# Fitting a nanobody to phosphoribosyl-AMP cyclohydrolase

How does a binder grip a surface where acidic side chains lie beside small, nonpolar ones? This site on phosphoribosyl-AMP cyclohydrolase spans a helix, a short loop and a strand. Its charged and polar groups need partners if they are to give up water, while its nonpolar patches call for a close fit.

Target sequence: MNTEPTWMAEVVFDENGLIPAIAQDAETGQILMVAWMSREALAETAATGRAVYWSRSRQRLWRKGEESGHAQDVHELRLDCDGDVILLKVHQNGGIACHTGRASCFYRRLEGTASQAEWITIDPVLKDPELIYK

Starting nanobody: QVQLQESGGGLVQSGGSLRLSCAASRNTYKIVAAGWYRQAPGNQRELVASIRSDGGTKYVDSVKGRFTISRDIAENTVYLQMNSLNPEDTAVYYCKGLVKAGGVFRFYWGKGTQVTVSS

Predicted structure:
């Protein structure tokens, strides 16, 4: 007997039981970060309205920012056309989604010529990481 | 427009019980999962208990064994039964629900209900 809710059954997890999740600022549209969710992480996110990820390195649920007060409040969940990517529309409490102290983890841009391109940091550190994390 | 509304708050003596309810403004606004949060003055709004769409529940340690979250699918209502209340439970309690309306799933906050536990 399948007791899984219909909406969860539409979600396609990969061979490791994980799905990529994109966090996007609900107001500005800025892409903040990418992480992974297990079925349990997605179910808890849906129940609480706060982003919960799966830490691949620690092999456990990651309730981002819950201890620091910089949690991500979810306004909306979207599923991509193949069912294998989650989009979270969030409010990032504190405005800093990246461990580097930047608003977004996507702070480097490819610049230069095809033969001499490099990844250039283009976004500022807005808050000292030492002050955010402990 | 979707609206969640809490009820059942009030003043109660230490050791007492209260039952909070969270309901949607229309029966077409299905609450599929929900969390109860609380906020005391000067503090952040913190999760207290949650219930998943499959019925799984989670509680913070400070309320485990005293509080019970439940959902009545037929009544489209989420409850928080609060037993053995103490003054540290005093807060505004908020429901945050994942609501299905017209095929769309979105989160909504309730307006909050005050719970005050006197010694």
């Amino acid at each position: 007997m399948n007791t899984e809710p219909t909406w969860m059954a539409e979600v396609v997890f990969d061979e490791n039981g994980l799905i990529p999740a994109i966090a996007q600022d609900a107001e500005t549209g800025q892409i903040l970060m990418v992480a992974w969710m297990s079925r349990e992480a997605l179910a808890e996110t849906a129940a609480t309205g706060r982003a919960v990820y799966w830490s691949r390195s620690r092999q456990r649920l990651w309730r981002k920012g819950e201890e620091s007060g910089h949690a991500q409040d979810v306004h909306e969940l979207r599923l991509d056309c193949d069912g294998d990517v989650i989009l979270l529309k969030v409010h990032q409490n504190g405005g800093i989604a990246c461990h580097t102290g930047r608003a977004s983890c996507f702070y480097r841009r490819l610049e230069g010529t095809a033969s001499q391109a490099e990844w250039i940091t283009i976004d500022p550190v807005l808050k000292d990481p030492e002050l955010i994390y402990k | 427009q979707v609206q969640l509304q809490e009820s059942g708050g009030g003043l109660v003596q230490s050791g007492g019980s209260l039952r909070l309810s969270c309901a949607a403004s229309r029966n077409t606004y299905k609450i599929v999962a929900a969390g109860w949060y609380r906020q005391a003055p000067g503090n952040q709004r913190e999760l207290v208990a949650s219930i998943r769409s499959d019925g799984g529940t989670k509680y913070v340690d400070s309320v485990k064994g005293r509080f019970t979250i439940s959902r009545d699918i037929a009544e489209n209502t989420v409850y928080l039964q609060m037993n053995s209340l103490n003054p540290e439970d005093t807060a505004v309690y908020y429901c945050k629900g994942l609501v299905k309306a017209g095929g769309v799933f979105r989160f909504y906050w309730g307006k909050g209900t005050q719970v005050t536990v006197s010694s």

Residues are numbered sequentially along each chain, without an antibody numbering scheme. All structures and effects on binding described here come from computation, and none has been measured.

At the start, the nanobody's framework residues Y37, R45 and L47 meet target T48 and R50. Its CDR1 and CDR2 loops lie near the target helix around A47, and CDR3 reaches the strand from V74 to L77. Each variant is built on the baseline, the top-ranked design at that point, and compared with it.

## S53→L

S53→L is predicted to impair binding severely. In the baseline, this CDR2 serine rests against target P5 and hydrogen-bonds to target W7. Leucine is bulkier and has no hydroxyl, and either difference may explain why the model cannot place the variant reliably. Serine stays.

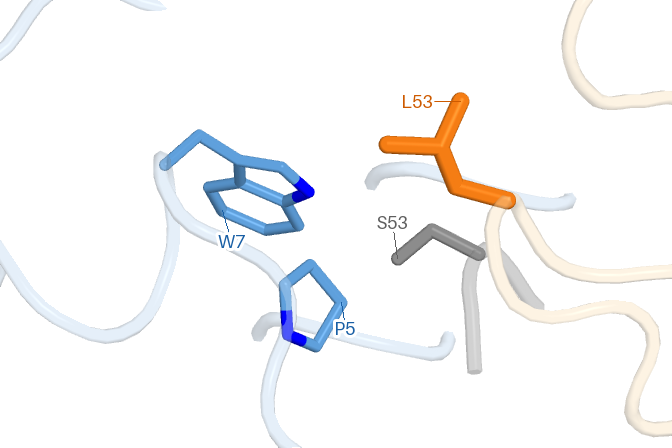
S53→L beside target P5 and W7, with the old side chain gray, the new one orange and target residues blue, as in all the close-ups. Dashes in these pictures mark polar contacts in a single prediction; only those that persist from model to model count as bonds in the text.

## D54→E + Y108→W

The variant with D54→E + Y108→W ranks better and becomes the baseline. In CDR3, Y108 has no lasting contact, whereas the larger tryptophan ring lies against target H75. In CDR2, D54 grazes target P5, and the longer glutamate brushes T3 as well. Binder R106 also gains contact with H75, while S53 loses its packing against P5. Better coverage of H75 is a plausible cause, but neither change is tested alone.

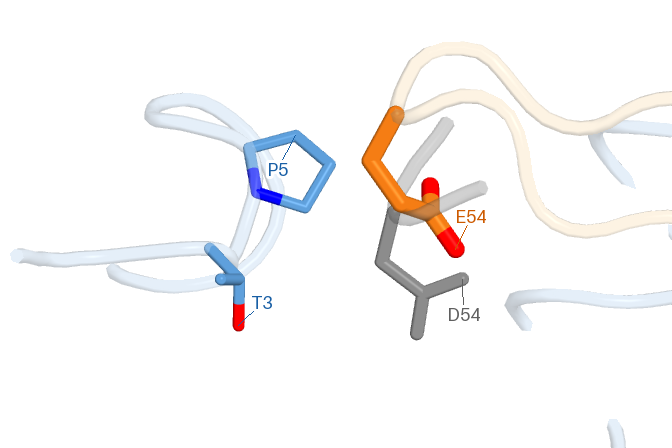
D54→E with target T3 and P5.

## F105→R

F105→R scores far below the baseline, and its placement becomes uncertain. This CDR3 phenylalanine only skims target E76, so the contacts do not explain the drop. The ring may help shape its own loop in a way that a flexible, charged arginine cannot. F105 is kept.

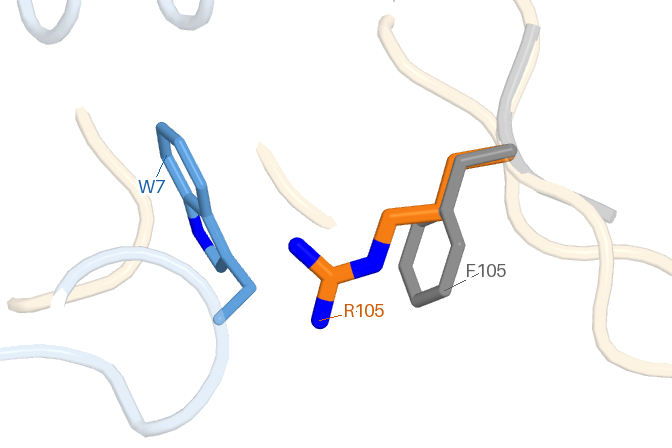
F105→R, overlaid on the baseline pose, with target W7.

## A33→S

With A33→S, predicted binding is essentially unchanged. The CDR1 alanine lightly touches target A46 and A47, and serine adds a hydrogen bond to the A46 backbone. That bond may only repay the cost of taking the hydroxyl out of water. The baseline keeps alanine.

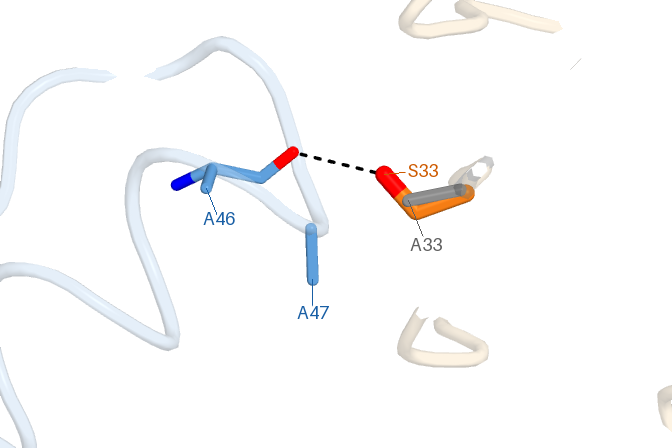
A33→S next to target A46 and A47.

## K96→H + F105→N

Together, K96→H + F105→N are predicted to diminish binding sharply, leaving no dependable pose. In the baseline, CDR3's K96 lies against target G49 and hydrogen-bonds to the backbones of G49 and V74. Histidine is shorter and usually neutral, so it probably cannot do the same. The F105 ring near target E76 disappears too, so the causes cannot be separated. Both changes are dropped.

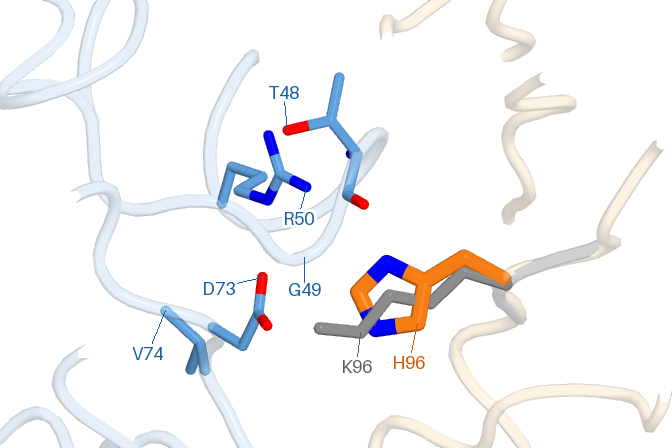
K96→H, overlaid on the baseline pose, with target T48, G49, R50, D73 and V74.

## A33→F + A34→I + R52→W

A33→F + A34→I + R52→W makes the nanobody much less likely to bind, by the model, which settles on no clear arrangement. The two CDR1 alanines sit lightly against the target helix at A47, and CDR2's R52 presses on the same residue. Three bulky hydrophobic groups may together crowd this close approach. None is retained.

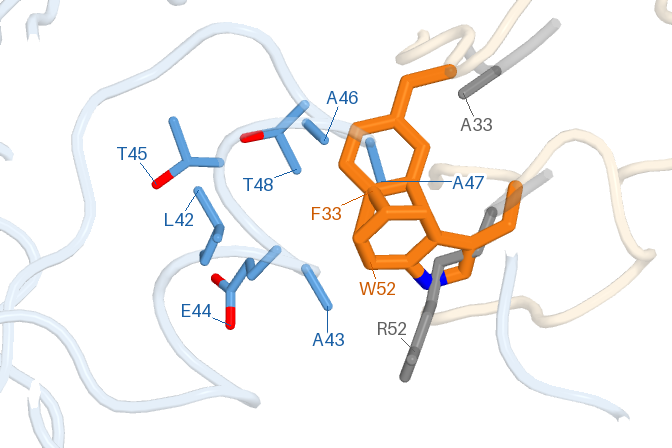
R52→W and A33→F, overlaid on the baseline pose, along target L42 to T48.

## R52→T

On its own, R52→T ranks far worse. Threonine contacts target A43 where arginine contacted A47, and binder A33 moves against A47. Farther away, binder R106 and W108 both lose their packing against target H75. This suggests that a CDR2 change can disturb the fit of CDR3. The baseline stands.

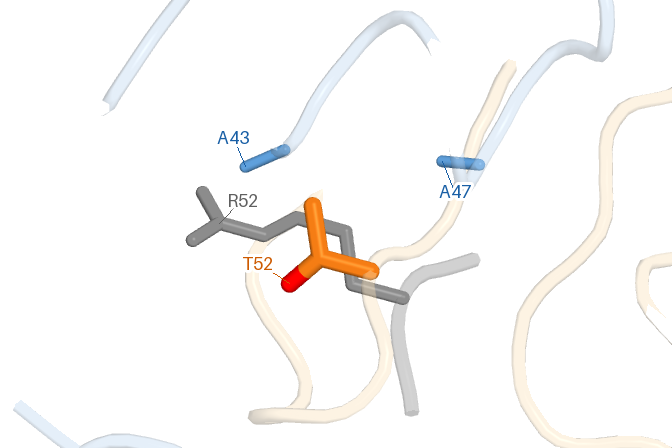
R52→T with target A43 and A47.

## R52→K + K100→L + W108→Y

The combination R52→K + K100→L + W108→Y is predicted to impair binding heavily, and its docking is unreliable. Lysine preserves the charge beside target A47 but changes the shape. CDR3's K100 has no consistent contact to lose, while tyrosine replaces the larger ring that covers target H75. That last loss may contribute, though it is not isolated. All three are set aside.

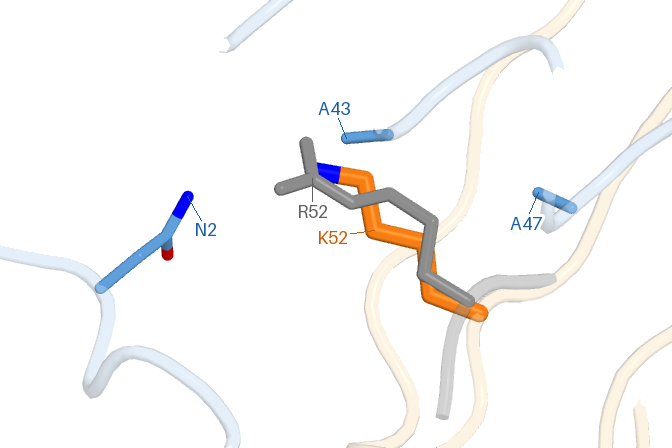
R52→K with target N2, A43 and A47.

## S50→G + R106→N

S50→G + R106→N scores well below the baseline, with no trustworthy pose. CDR2's S50 just reaches target A47 and T48, and glycine may loosen the backbone there. CDR3's R106 lies along target H75 and E76 and forms a salt bridge with E76, which neutral asparagine cannot do. Either change could be responsible, and neither is kept.

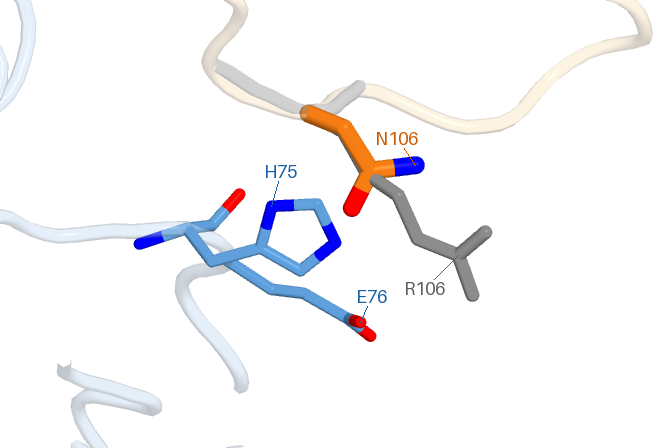
R106→N, overlaid on the baseline pose, with target H75 and E76.

## S50→A

S50→A ranks about level with the baseline. Alanine sits more snugly against target A47 than serine does, a natural match between methyl groups. Meanwhile, binder K58 loses its salt bridges to target E40 and E44, though it now packs against E44. These effects may cancel, and serine remains.

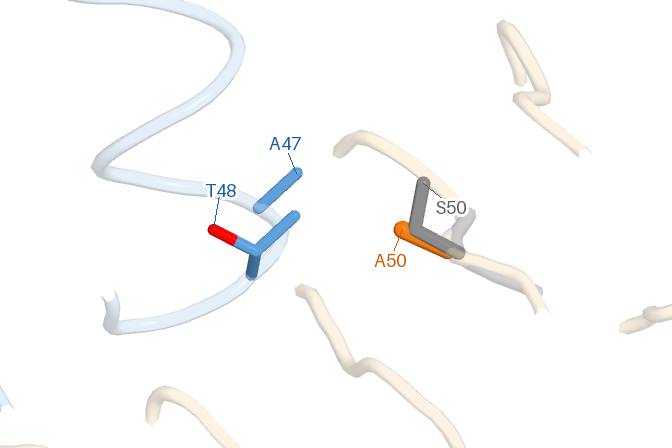
S50→A beside target A47 and T48.

## A33→N + K96→G + R106→Y

A33→N + K96→G + R106→Y is predicted to diminish binding greatly, and the model cannot position it with confidence. Asparagine adds polar bulk near target A46 and A47, glycine removes the side chain that bonds to target G49 and V74, and tyrosine cannot form the salt bridge to target E76. Losing K96 is a reasonable suspect, without being singled out. The variant is discarded.

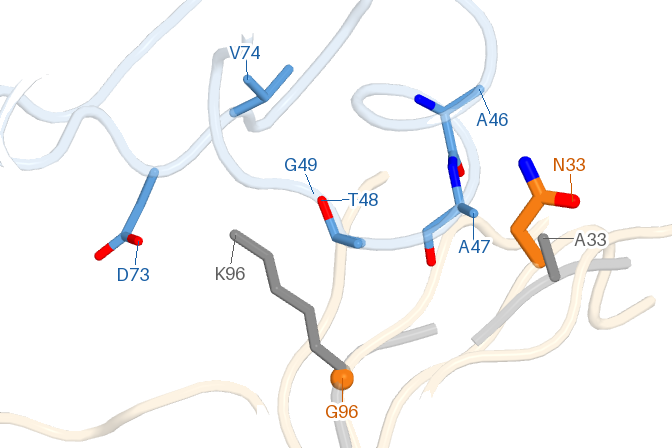
K96→G and A33→N, overlaid on the baseline pose, with target A46 to G49, D73 and V74.

## G56→R + L98→M + R106→S

G56→R + L98→M + R106→S is predicted to boost binding, and all three changes enter the baseline. In CDR2, G56 has no stable contact, but arginine forms a salt bridge with target E40, as binder R52 now does too. In CDR3, flexible methionine settles against target A46, which leucine only grazes. Binder W109 also comes to rest on target D73.

S106 gives up the salt bridge to target E76 and only brushes H75. That bridge is therefore dispensable in this combination, although no single change can claim the gain.

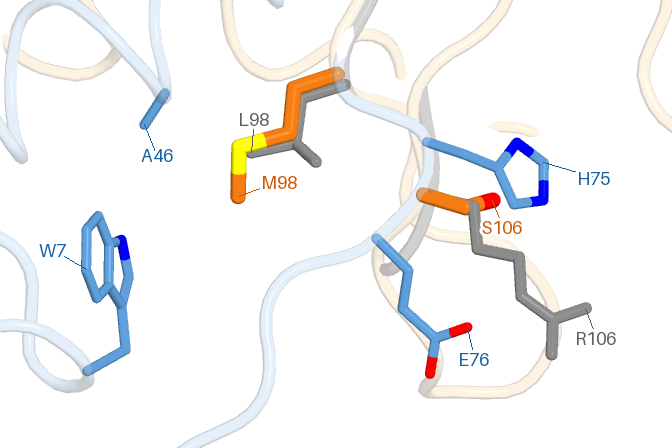
R106→S and L98→M with target W7, A46, H75 and E76.

## F107→K

With F107→K, the nanobody is far less likely to bind, by the model, and has no well-defined pose. This CDR3 phenylalanine nestles among target A46, G49, V74, H75 and L77, while its backbone hydrogen-bonds to H75. Lysine would put a charge into that largely nonpolar niche and probably cannot fill it as the ring does. F107 stays.

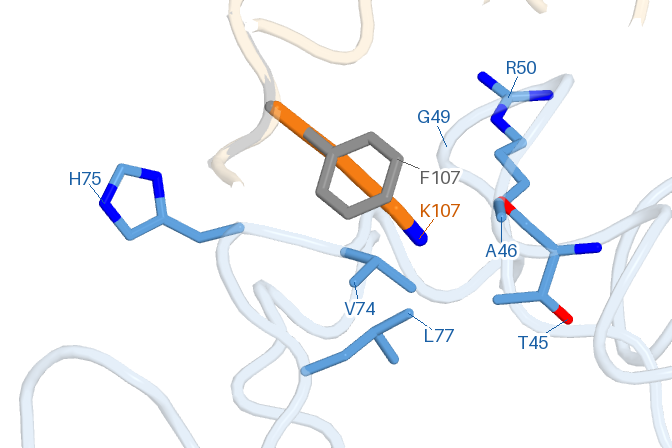
F107→K, overlaid on the baseline pose, with target T45, A46, G49, R50, V74, H75 and L77.

## K96→R

K96→R scores far below the baseline, even though arginine keeps the hydrogen bonds to target G49 and V74 and the packing against G49. The losses lie elsewhere. Binder R45 loses its backbone hydrogen bond to target R50, and F107 loses one to target H75. Binder E54 also shifts from target N2 to P5. The larger arginine tip may push neighboring contacts out of alignment, so charge alone seems insufficient here. Lysine is retained.

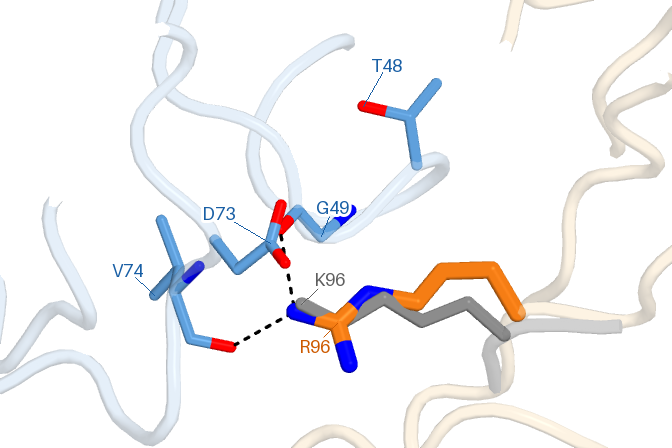
K96→R with target T48, G49, D73 and V74.

## R52→S

R52→S is predicted to improve binding and becomes the baseline. Arginine has a salt bridge to target E40 and rests against A43, whereas serine only brushes A47. Binder R56 loses its E40 bridge too, and E54 moves from target N2 to P5. Binder K58 no longer sits near the like charge of target R63, which may relieve repulsion.

The contacts do not fully explain the gain. Threonine is also small, yet it ranks far worse in an earlier baseline, so exact shape or the surrounding changes may matter.

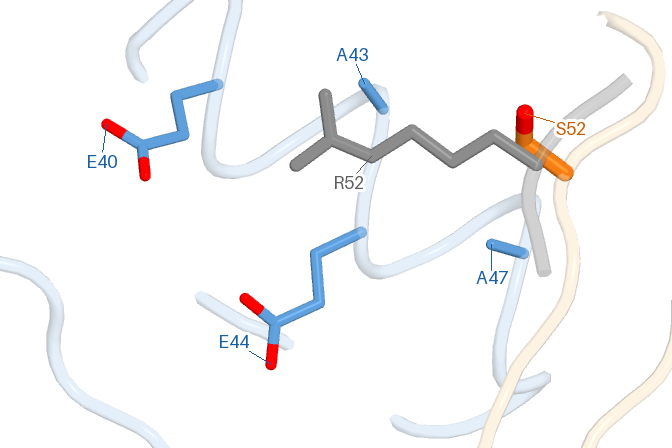
R52→S with target E40, A43, E44 and A47.

## The resulting nanobody

The best design overall carries R52→S + D54→E + G56→R + L98→M + R106→S + Y108→W. It ranks far better than the start, and the model is moderately confident in its interface.

Final sequence: QVQLQESGGGLVQSGGSLRLSCAASRNTYKIVAAGWYRQAPGNQRELVASISSEGRTKYVDSVKGRFTISRDIAENTVYLQMNSLNPEDTAVYYCKGMVKAGGVFSFWWGKGTQVTVSS

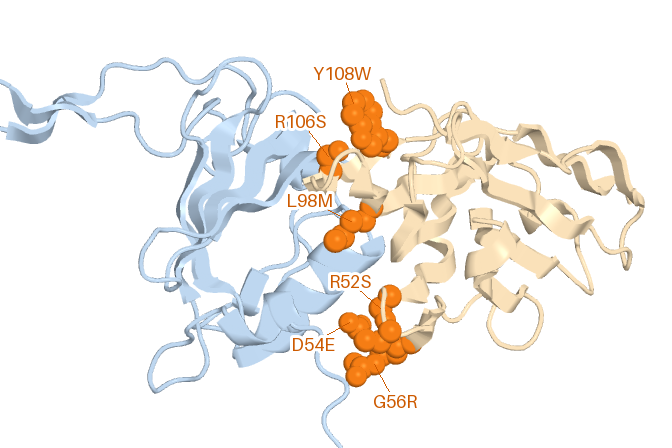
The whole final complex, with the target pale blue, the binder pale orange and side chains that differ from the start as orange spheres.

## What this target wants from a binder

The predictions favor a close fit around the target's T48–R50 segment and D73–L77 strand. Binder position 107 calls for a nonpolar ring like phenylalanine, with its backbone bonded to target H75. Position 96 favors lysine specifically, reaching the backbones of target G49 and V74. Tryptophans at 108 and 109 cover target H75 and D73, though neither is tested alone.

The framework also carries the interface. Binder Y37 and L47 hold target T48, Y37 and R45 engage target R50, and Q44 meets target G69. In CDR2, E54 rests against target P5.

Near the target helix, the predictions tolerate alanine or serine at binder positions 33 and 50, and they favor serine over arginine at 52 in the final context. They argue against bulky hydrophobics crowded together there, leucine at 53, arginine at 96 or 105, and lysine at 107. Salt bridges to the target's glutamates appear expendable, and the best design keeps none.